Student: The target is human Mucin-6 (MUC6), with this sequence: GHCSLEGGSFVTTFDARPYRFHGTCTYILLQSPQLPEDGALMAVYDKSGVSHSETSLVAVVYLSRQDKIVISQDEVVTNNGEAKWLPYKTRNITVFRQTSTHLQMATSFGLELVVQLRPIFQAYVTVGPQFRGQTRGLCGNFNGDTTDDFTTSMGIAEGTASLFVDSWRAGNCPAALERETDPCS

The starting minibinder is: GSAEEIRKLVEDAKKELEEARRLFEEAKRLAEEGNLEEAERLLTESILELLEAIFELREAARLAGDERLTEELERLAEELWKLIIEVERLYVEIEREE

Folding the sequences together gives this model.
Amino acid sequence: GHCSLEGGSFVTTFDARPYRFHGTCTYILLQSPQLPEDGALMAVYDKSGVSHSETSLVAVVYLSRQDKIVISQDEVVTNNGEAKWLPYKTRNITVFRQTSTHLQMATSFGLELVVQLRPIFQAYVTVGPQFRGQTRGLCGNFNGDTTDDFTTSMGIAEGTASLFVDSWRAGNCPAALERETDPCS
Amino acid sequence: GSAEEIRKLVEDAKKELEEARRLFEEAKRLAEEGNLEEAERLLTESILELLEAIFELREAARLAGDERLTEELERLAEELWKLIIEVERLYVEIEREE
């Protein structure tokens, strides 16, 4: 299964459903029981200065009970806040420079992440067949059906990307629009 | 309905491809003239236009109810990906010269 985060805030799910959103938060990209130690892959978006999009990807984070690996737009890789020289290894994870413009995180548990650093910061997520039907987050549920890829964190299938994406926010994010206070006030 | 939406997506993708090609050619000229920073900026903008076009073609393919049309739209998107690769190769070449 393949999920991509490309320039312009474009996303393509494991079931090949394309969508776009504009947000400035950390979002849950992938959760699954197949990831050890309550692992999750997350994506950080921030305001874009010069793109065709209001926001852009600025970091990808792998978080578990053991590790918090951050691969950021400034090309610095950290684990639990400590900067790392590449190649870098833990028991189950290796992070290395694939090319002058790409980094790869390879794992023993069927997750692979390739991050393109330049010219545009982009991320490509690959998961093995054991993940089929067992994923949640912005990359969708990997069940072969695009009609329910916009399933929220509460288990509700939405028809719009914005409601789906907002449900997958990780942590406390400021409101993007002033009009958003209307239906919930 | 869908036919009109697909037509608009394809028209938009065509405009973006035309702009991306213009940017790519201008970036090549700037690089030959030694204006490397401006060339890099135009190459980045060219890639962004191509990504817009690719996603419009992918959406059009998803909306298509005809297997032949779907395959044609996906093939066009793949051709645009090949162009992105060409643009990225020039970007890397220019970056090394700096």

Tutor: All structures and binding outcomes here are computed predictions, not laboratory measurements.

Student: In the binder's third helix, Trp81 rests against target Glu6, and Val92 grazes target Ser100 and Thr101. Briefly, what does Trp81Leu/Val92Tyr do to binding?

Tutor: It improves predicted binding, and this becomes the working design. Leu81 makes no lasting contact, but Tyr92 lies against target Thr101 and Pro119 and hydrogen-bonds to Gln116 and the Arg118 backbone. Tyrosine's reach and hydroxyl may explain the gain, though the two edits arrive together.

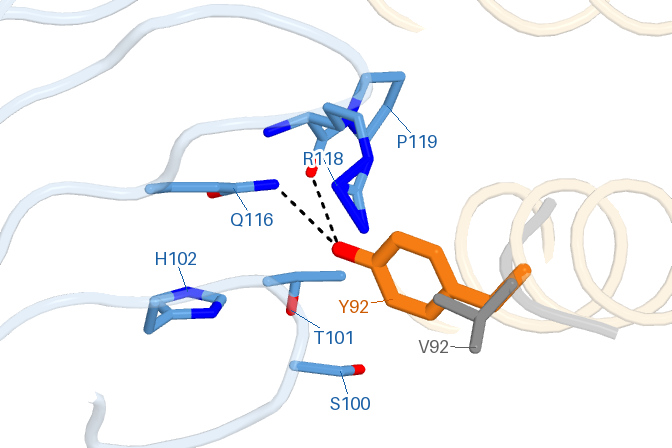
Val92Tyr beside target Thr101, Gln116, Arg118 and Pro119, with the old side chain gray, the new one orange and target residues blue. Only one of the repeated predictions is pictured each time, with dashes for its possible hydrogen bonds; the discussion ignores those that don't recur across predictions.

Student: Suppose Tyr92Ile replaces that ring and its hydrogen-bonding hydroxyl. What happens to binding?

Tutor: Predicted binding decreases, so Tyr92 stays. Ile92 touches only target Thr101. It has no hydroxyl and is probably too short to reach Pro119.

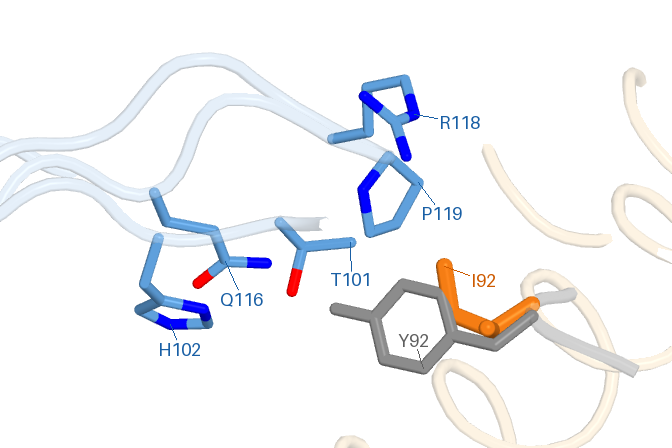
Tyr92Ile with target Thr101, Gln116, Arg118 and Pro119.

Student: Binder Glu49, in the second helix, touches and hydrogen-bonds to target His52, while Tyr91, in the third, leans on target Pro119. Does Glu49Thr/Tyr91Met improve binding, or is it a liability?

Tutor: It's predicted to be a severe liability and is dropped. The binder can't be placed reliably, so there are no new contacts to interpret, and either edit could be responsible.

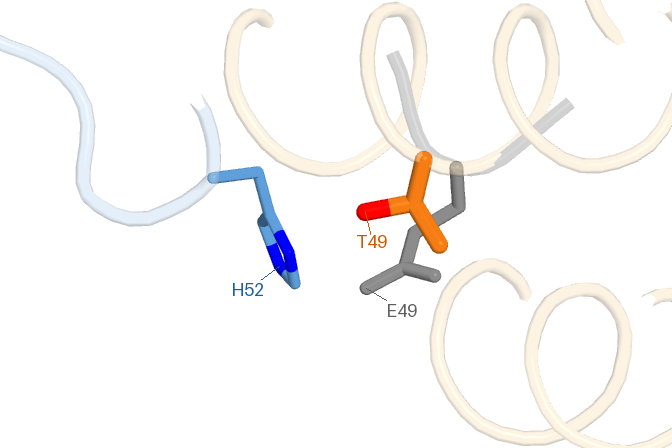
Glu49Thr with target His52.

Student: Does Glu40Leu/Ser46Ala/Tyr92Val strengthen binding? Glu40 and Ser46, in the binder's second helix, make no lasting target contact, while Tyr92 holds the patch around target Gln116.

Tutor: No, modelled binding gets slightly weaker, and the working design stands. Leu40 and Ala46 stay out of contact, and Val92 only brushes target Thr101. Losing the tyrosine's interactions is the likeliest cost.

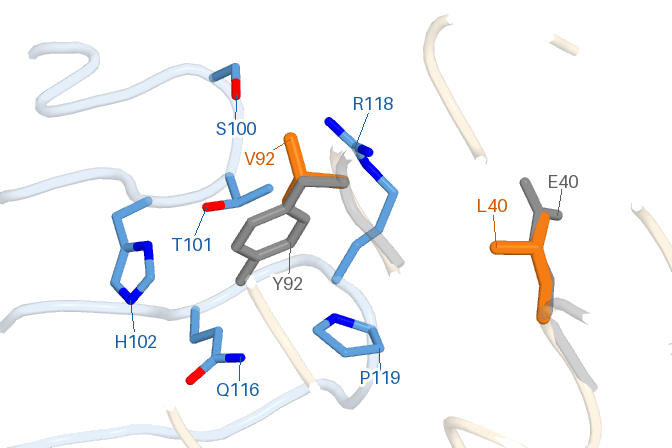
Tyr92Val and Glu40Leu, with target Thr101, Gln116, Arg118 and Pro119.

Student: Is binding diminished in the Ile84Phe/Tyr92Val variant? It removes the same tyrosine, and Ile84, in the binder's third helix, has no regular target partner.

Tutor: Yes, greatly diminished in the prediction, so neither edit is kept. No dependable bound arrangement emerges. Val92 comes with only a small loss in the previous step, which casts suspicion on the bulky Phe84, but no contacts confirm that.

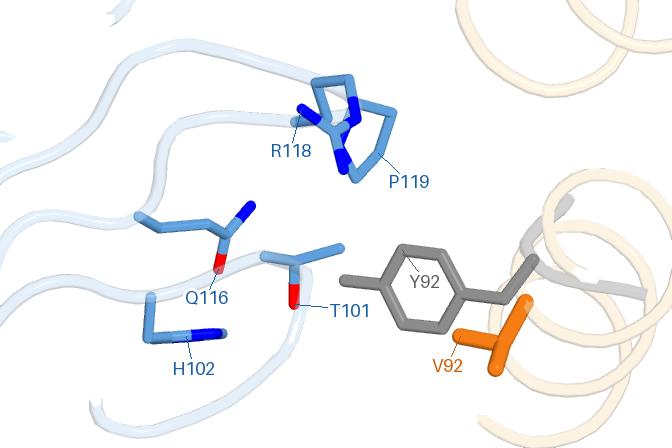
Tyr92Val with target Thr101, His102, Gln116, Arg118 and Pro119.

Student: Near the end of that helix, binder Glu95 lies against target Arg118 in a salt bridge, and binder Arg96 has no stable contact. Does Tyr92Val/Glu95Leu/Arg96Glu compromise binding relative to the working design?

Tutor: Yes, it slightly compromises computed binding and is set aside. Leu95 still touches Arg118 but can't pair with its charge. Val92 skims target Ser100 and Thr101, and Glu96 skims Ser100. The lost polar interactions may matter, though this step can't separate their effects.

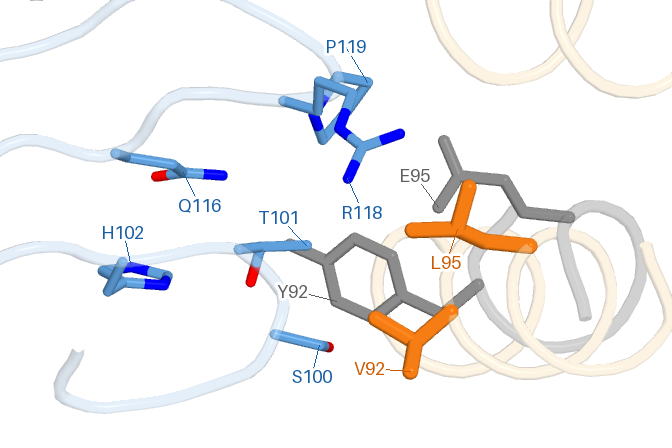
Tyr92Val and Glu95Leu, with target Ser100, Thr101, Arg118 and Pro119.

Student: Binder Leu81 still has no firm contact, while Tyr92 bonds to target Gln116 and Arg118. In brief, how does Leu81Tyr/Tyr92Val affect binding?

Tutor: It improves predicted binding, and both edits enter the working design. Tyr81 presses against target Glu6 and hydrogen-bonds to it, while Val92 hardly reaches the target. Binder Glu45 and Arg58 also gain hydrogen bonds to target His52 and Thr12, respectively.

This design differs from the start only at position 81, so tyrosine is favored over tryptophan there. Its hydroxyl is plausibly well placed to donate a hydrogen bond to the Glu6 carboxylate.

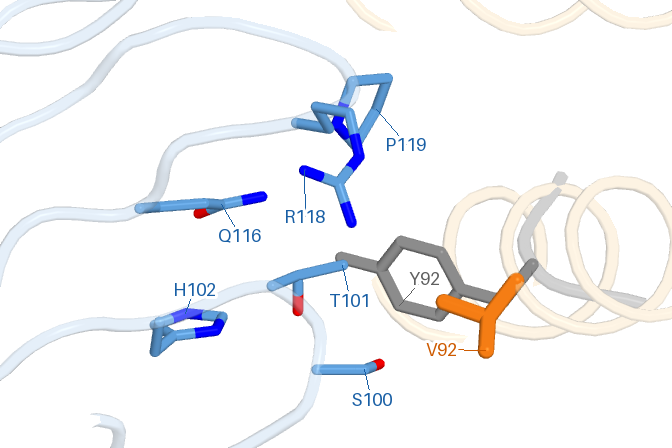
Tyr92Val with target Ser100, Thr101, Gln116, Arg118 and Pro119.

Student: In the binder's second helix, Glu59 and Arg62 currently lack stable contacts. In the third, Glu88 hydrogen-bonds to target Gln116 and touches Pro119. What happens with Glu59Leu/Arg62Tyr/Glu88Met?

Tutor: Predicted binding stays about level, and the edits aren't adopted. Leu59 meets target Pro18, and Tyr62 sits against target Arg17, Pro18 and Thr146, hydrogen-bonding to Arg17. Met88 touches target Thr101 and Pro119 but gives up the Gln116 bond. Gains and losses may cancel, so extra contacts needn't mean a better design.

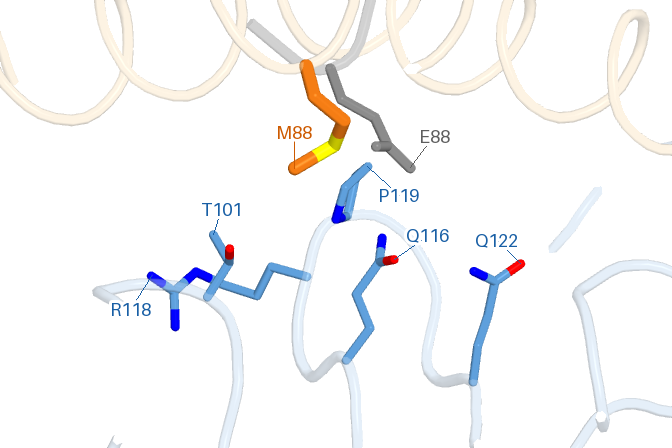
Glu88Met with target Thr101, Gln116 and Pro119.

Student: Leu48, in the binder's second helix, nestles among target Gly7, Val50, His52 and Ile120, and binder Glu59 remains unengaged. Does Leu48Tyr/Glu59Leu improve binding, or is it a liability?

Tutor: It improves modelled binding, and both edits are carried forward. Tyr48 touches the same residues, and Leu59 just grazes target Pro18. Binder Arg62 now meets target Arg17 and hydrogen-bonds to Thr146. The larger ring may fill its largely nonpolar site more fully, although neither edit is isolated.

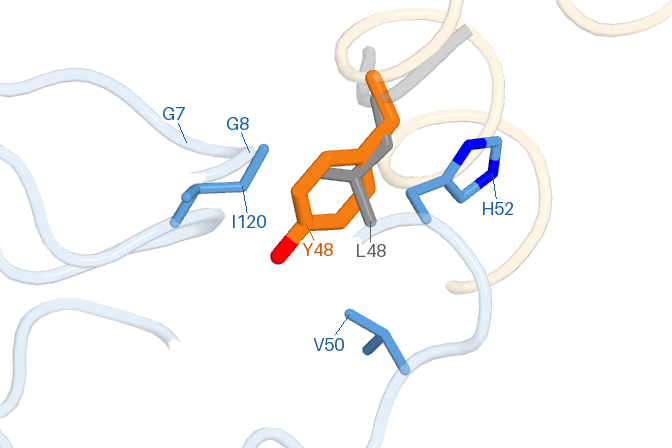
Leu48Tyr with target Gly7, Val50, His52 and Ile120.

Student: Does Tyr48Leu/Leu59Glu/Tyr81Leu strengthen binding? It reverses those edits, beside target His52 and Pro18, and removes the tyrosine bonded to target Glu6.

Tutor: No, predicted binding gets far weaker, so the working design holds. Leu48 keeps the same neighbors, but Glu59 and Leu81 make no lasting contact. The hydrogen bonds from binder Glu45 and Arg58 disappear too. The drop probably reflects giving up two earlier gains at once.

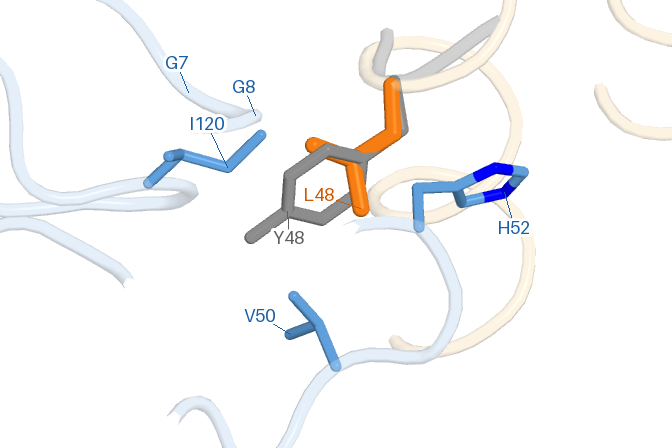
Tyr48Leu with target Gly7, Val50, His52 and Ile120.

Student: Binder Arg62 touches target Pro18, bonds to Thr146 and sits against the like-charged Arg17. Binder Tyr81 and Glu88 bond to target Glu6 and Gln116. Is binding diminished with Arg62Tyr/Tyr81Leu/Glu88Met?

Tutor: No, it is essentially undiminished in the prediction, though the working design doesn't change. Leu81 loses Glu6, Tyr62 covers Arg17, Pro18 and Thr146, and Met88 meets target Thr101 and Pro119. Binder Arg58 picks up a salt bridge to Glu6, and Leu59 settles against Pro18. Those contacts, with relief of charge repulsion, may make up for losing Tyr81.

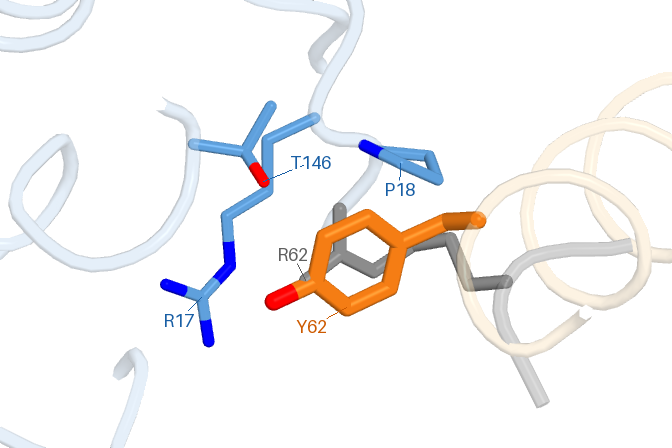
Arg62Tyr with target Arg17, Pro18 and Thr146.

Student: Does Tyr48Leu/Leu59Glu/Tyr81Arg compromise binding? The outgoing residues again face the target's His52 patch, Pro18 and Glu6.

Tutor: Yes, it compromises computed binding and isn't kept. Leu48 retains its neighbors, Glu59 brushes Pro18, and Arg81 forms a salt bridge with Glu6. The loss is smaller than in the otherwise identical Leu81 variant, which suggests that a polar partner for Glu6 helps.

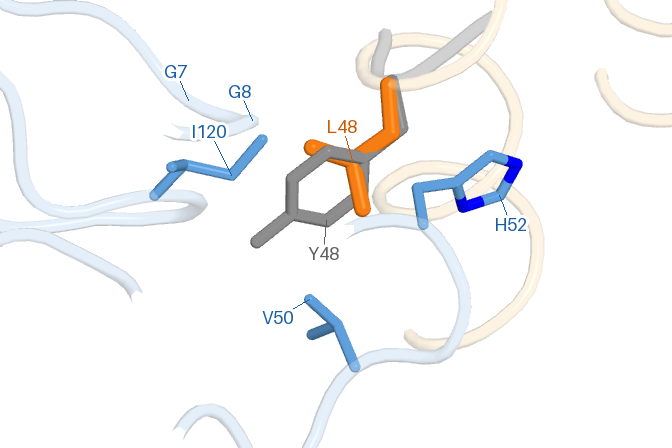
Tyr48Leu with target Gly7, Gly8, Val50, His52 and Ile120.

Student: Glu45, in the binder's second helix, hydrogen-bonds to target His52. Briefly, Glu45Gln and binding?

Tutor: No appreciable predicted effect, so Glu45 stays. Gln45 rests against His52, and binder Glu49 takes over the hydrogen bonding. The charge at position 45 seems dispensable, perhaps because that neighbor can stand in.

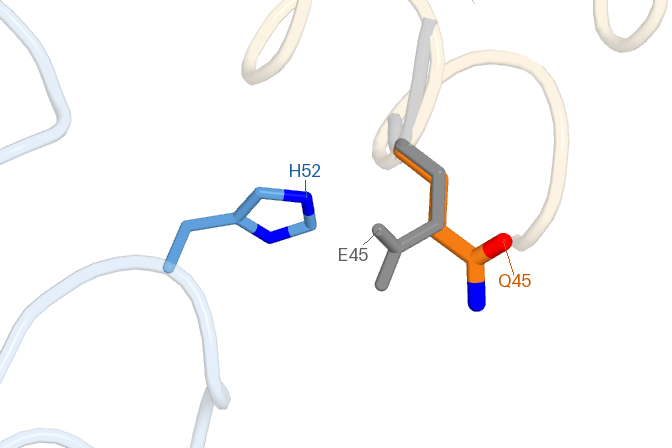
Glu45Gln with target His52.

Student: Binder Tyr48 touches target Gly7, Val50, His52 and Ile120, while Val92 only skims target Ser100 and Thr101. What happens with Tyr48Leu/Val92Gln?

Tutor: Predicted binding decreases, and the edits are dropped. Gln92 hydrogen-bonds to Thr101, but Leu48 no longer reaches His52, and binder Glu45 and Tyr81 lose their hydrogen bonds. With Leu59 still present, this hints that Tyr48 matters, though Gln92 could share the blame.

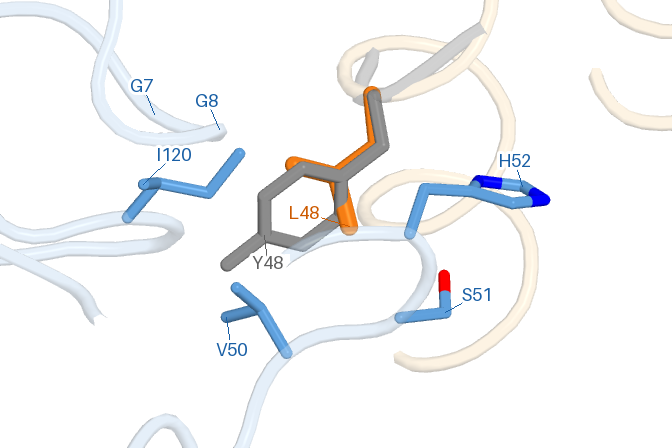
Tyr48Leu with target Gly7, Val50, Ser51, His52 and Ile120.

Student: Which design comes out best overall?

Tutor: The one carrying Leu48Tyr/Glu59Leu/Trp81Tyr, which is predicted to bind far better than the start: GSAEEIRKLVEDAKKELEEARRLFEEAKRLAEEGNLEEAERLLTESIYELLEAIFELRLAARLAGDERLTEELERLAEELYKLIIEVERLYVEIEREE

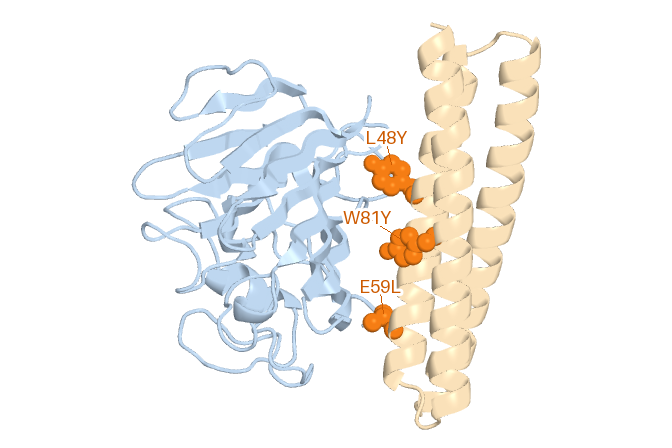
The whole final complex, with the target pale blue, the binder pale orange and the changed side chains Tyr48, Leu59 and Tyr81 as orange spheres.

Student: So what does this target want from a binder?

Tutor: The predictions favor two helices combining nonpolar packing with polar partners. On the binder's second helix, they favor aromatic Tyr48 against target His52 and Ile120, together with Leu59. Binder Leu51 and Phe55 cover target Phe10, Thr44 and Ile47 meet target Ile120, Glu52 pairs with target Arg20, and Arg58 bonds to target Thr12, though no step tests those positions.

On the third helix, they favor a hydrogen-bond donor at 81 for target Glu6, particularly tyrosine. Binder Glu88 and Tyr91 meet target Pro119, and acidic Glu95 pairs with target Arg118. Tyr92 looks useful alongside Leu81 but is untested with Tyr81. Gln45 is tolerated, as are Tyr62 and Met88 in the combinations tried.

The predictions disfavor trading Tyr92 for isoleucine, leucine at 81 without compensating contacts, and the combinations that return position 48 to leucine. They also weigh heavily against Glu49Thr/Tyr91Met and Ile84Phe/Tyr92Val, each judged only as a pair.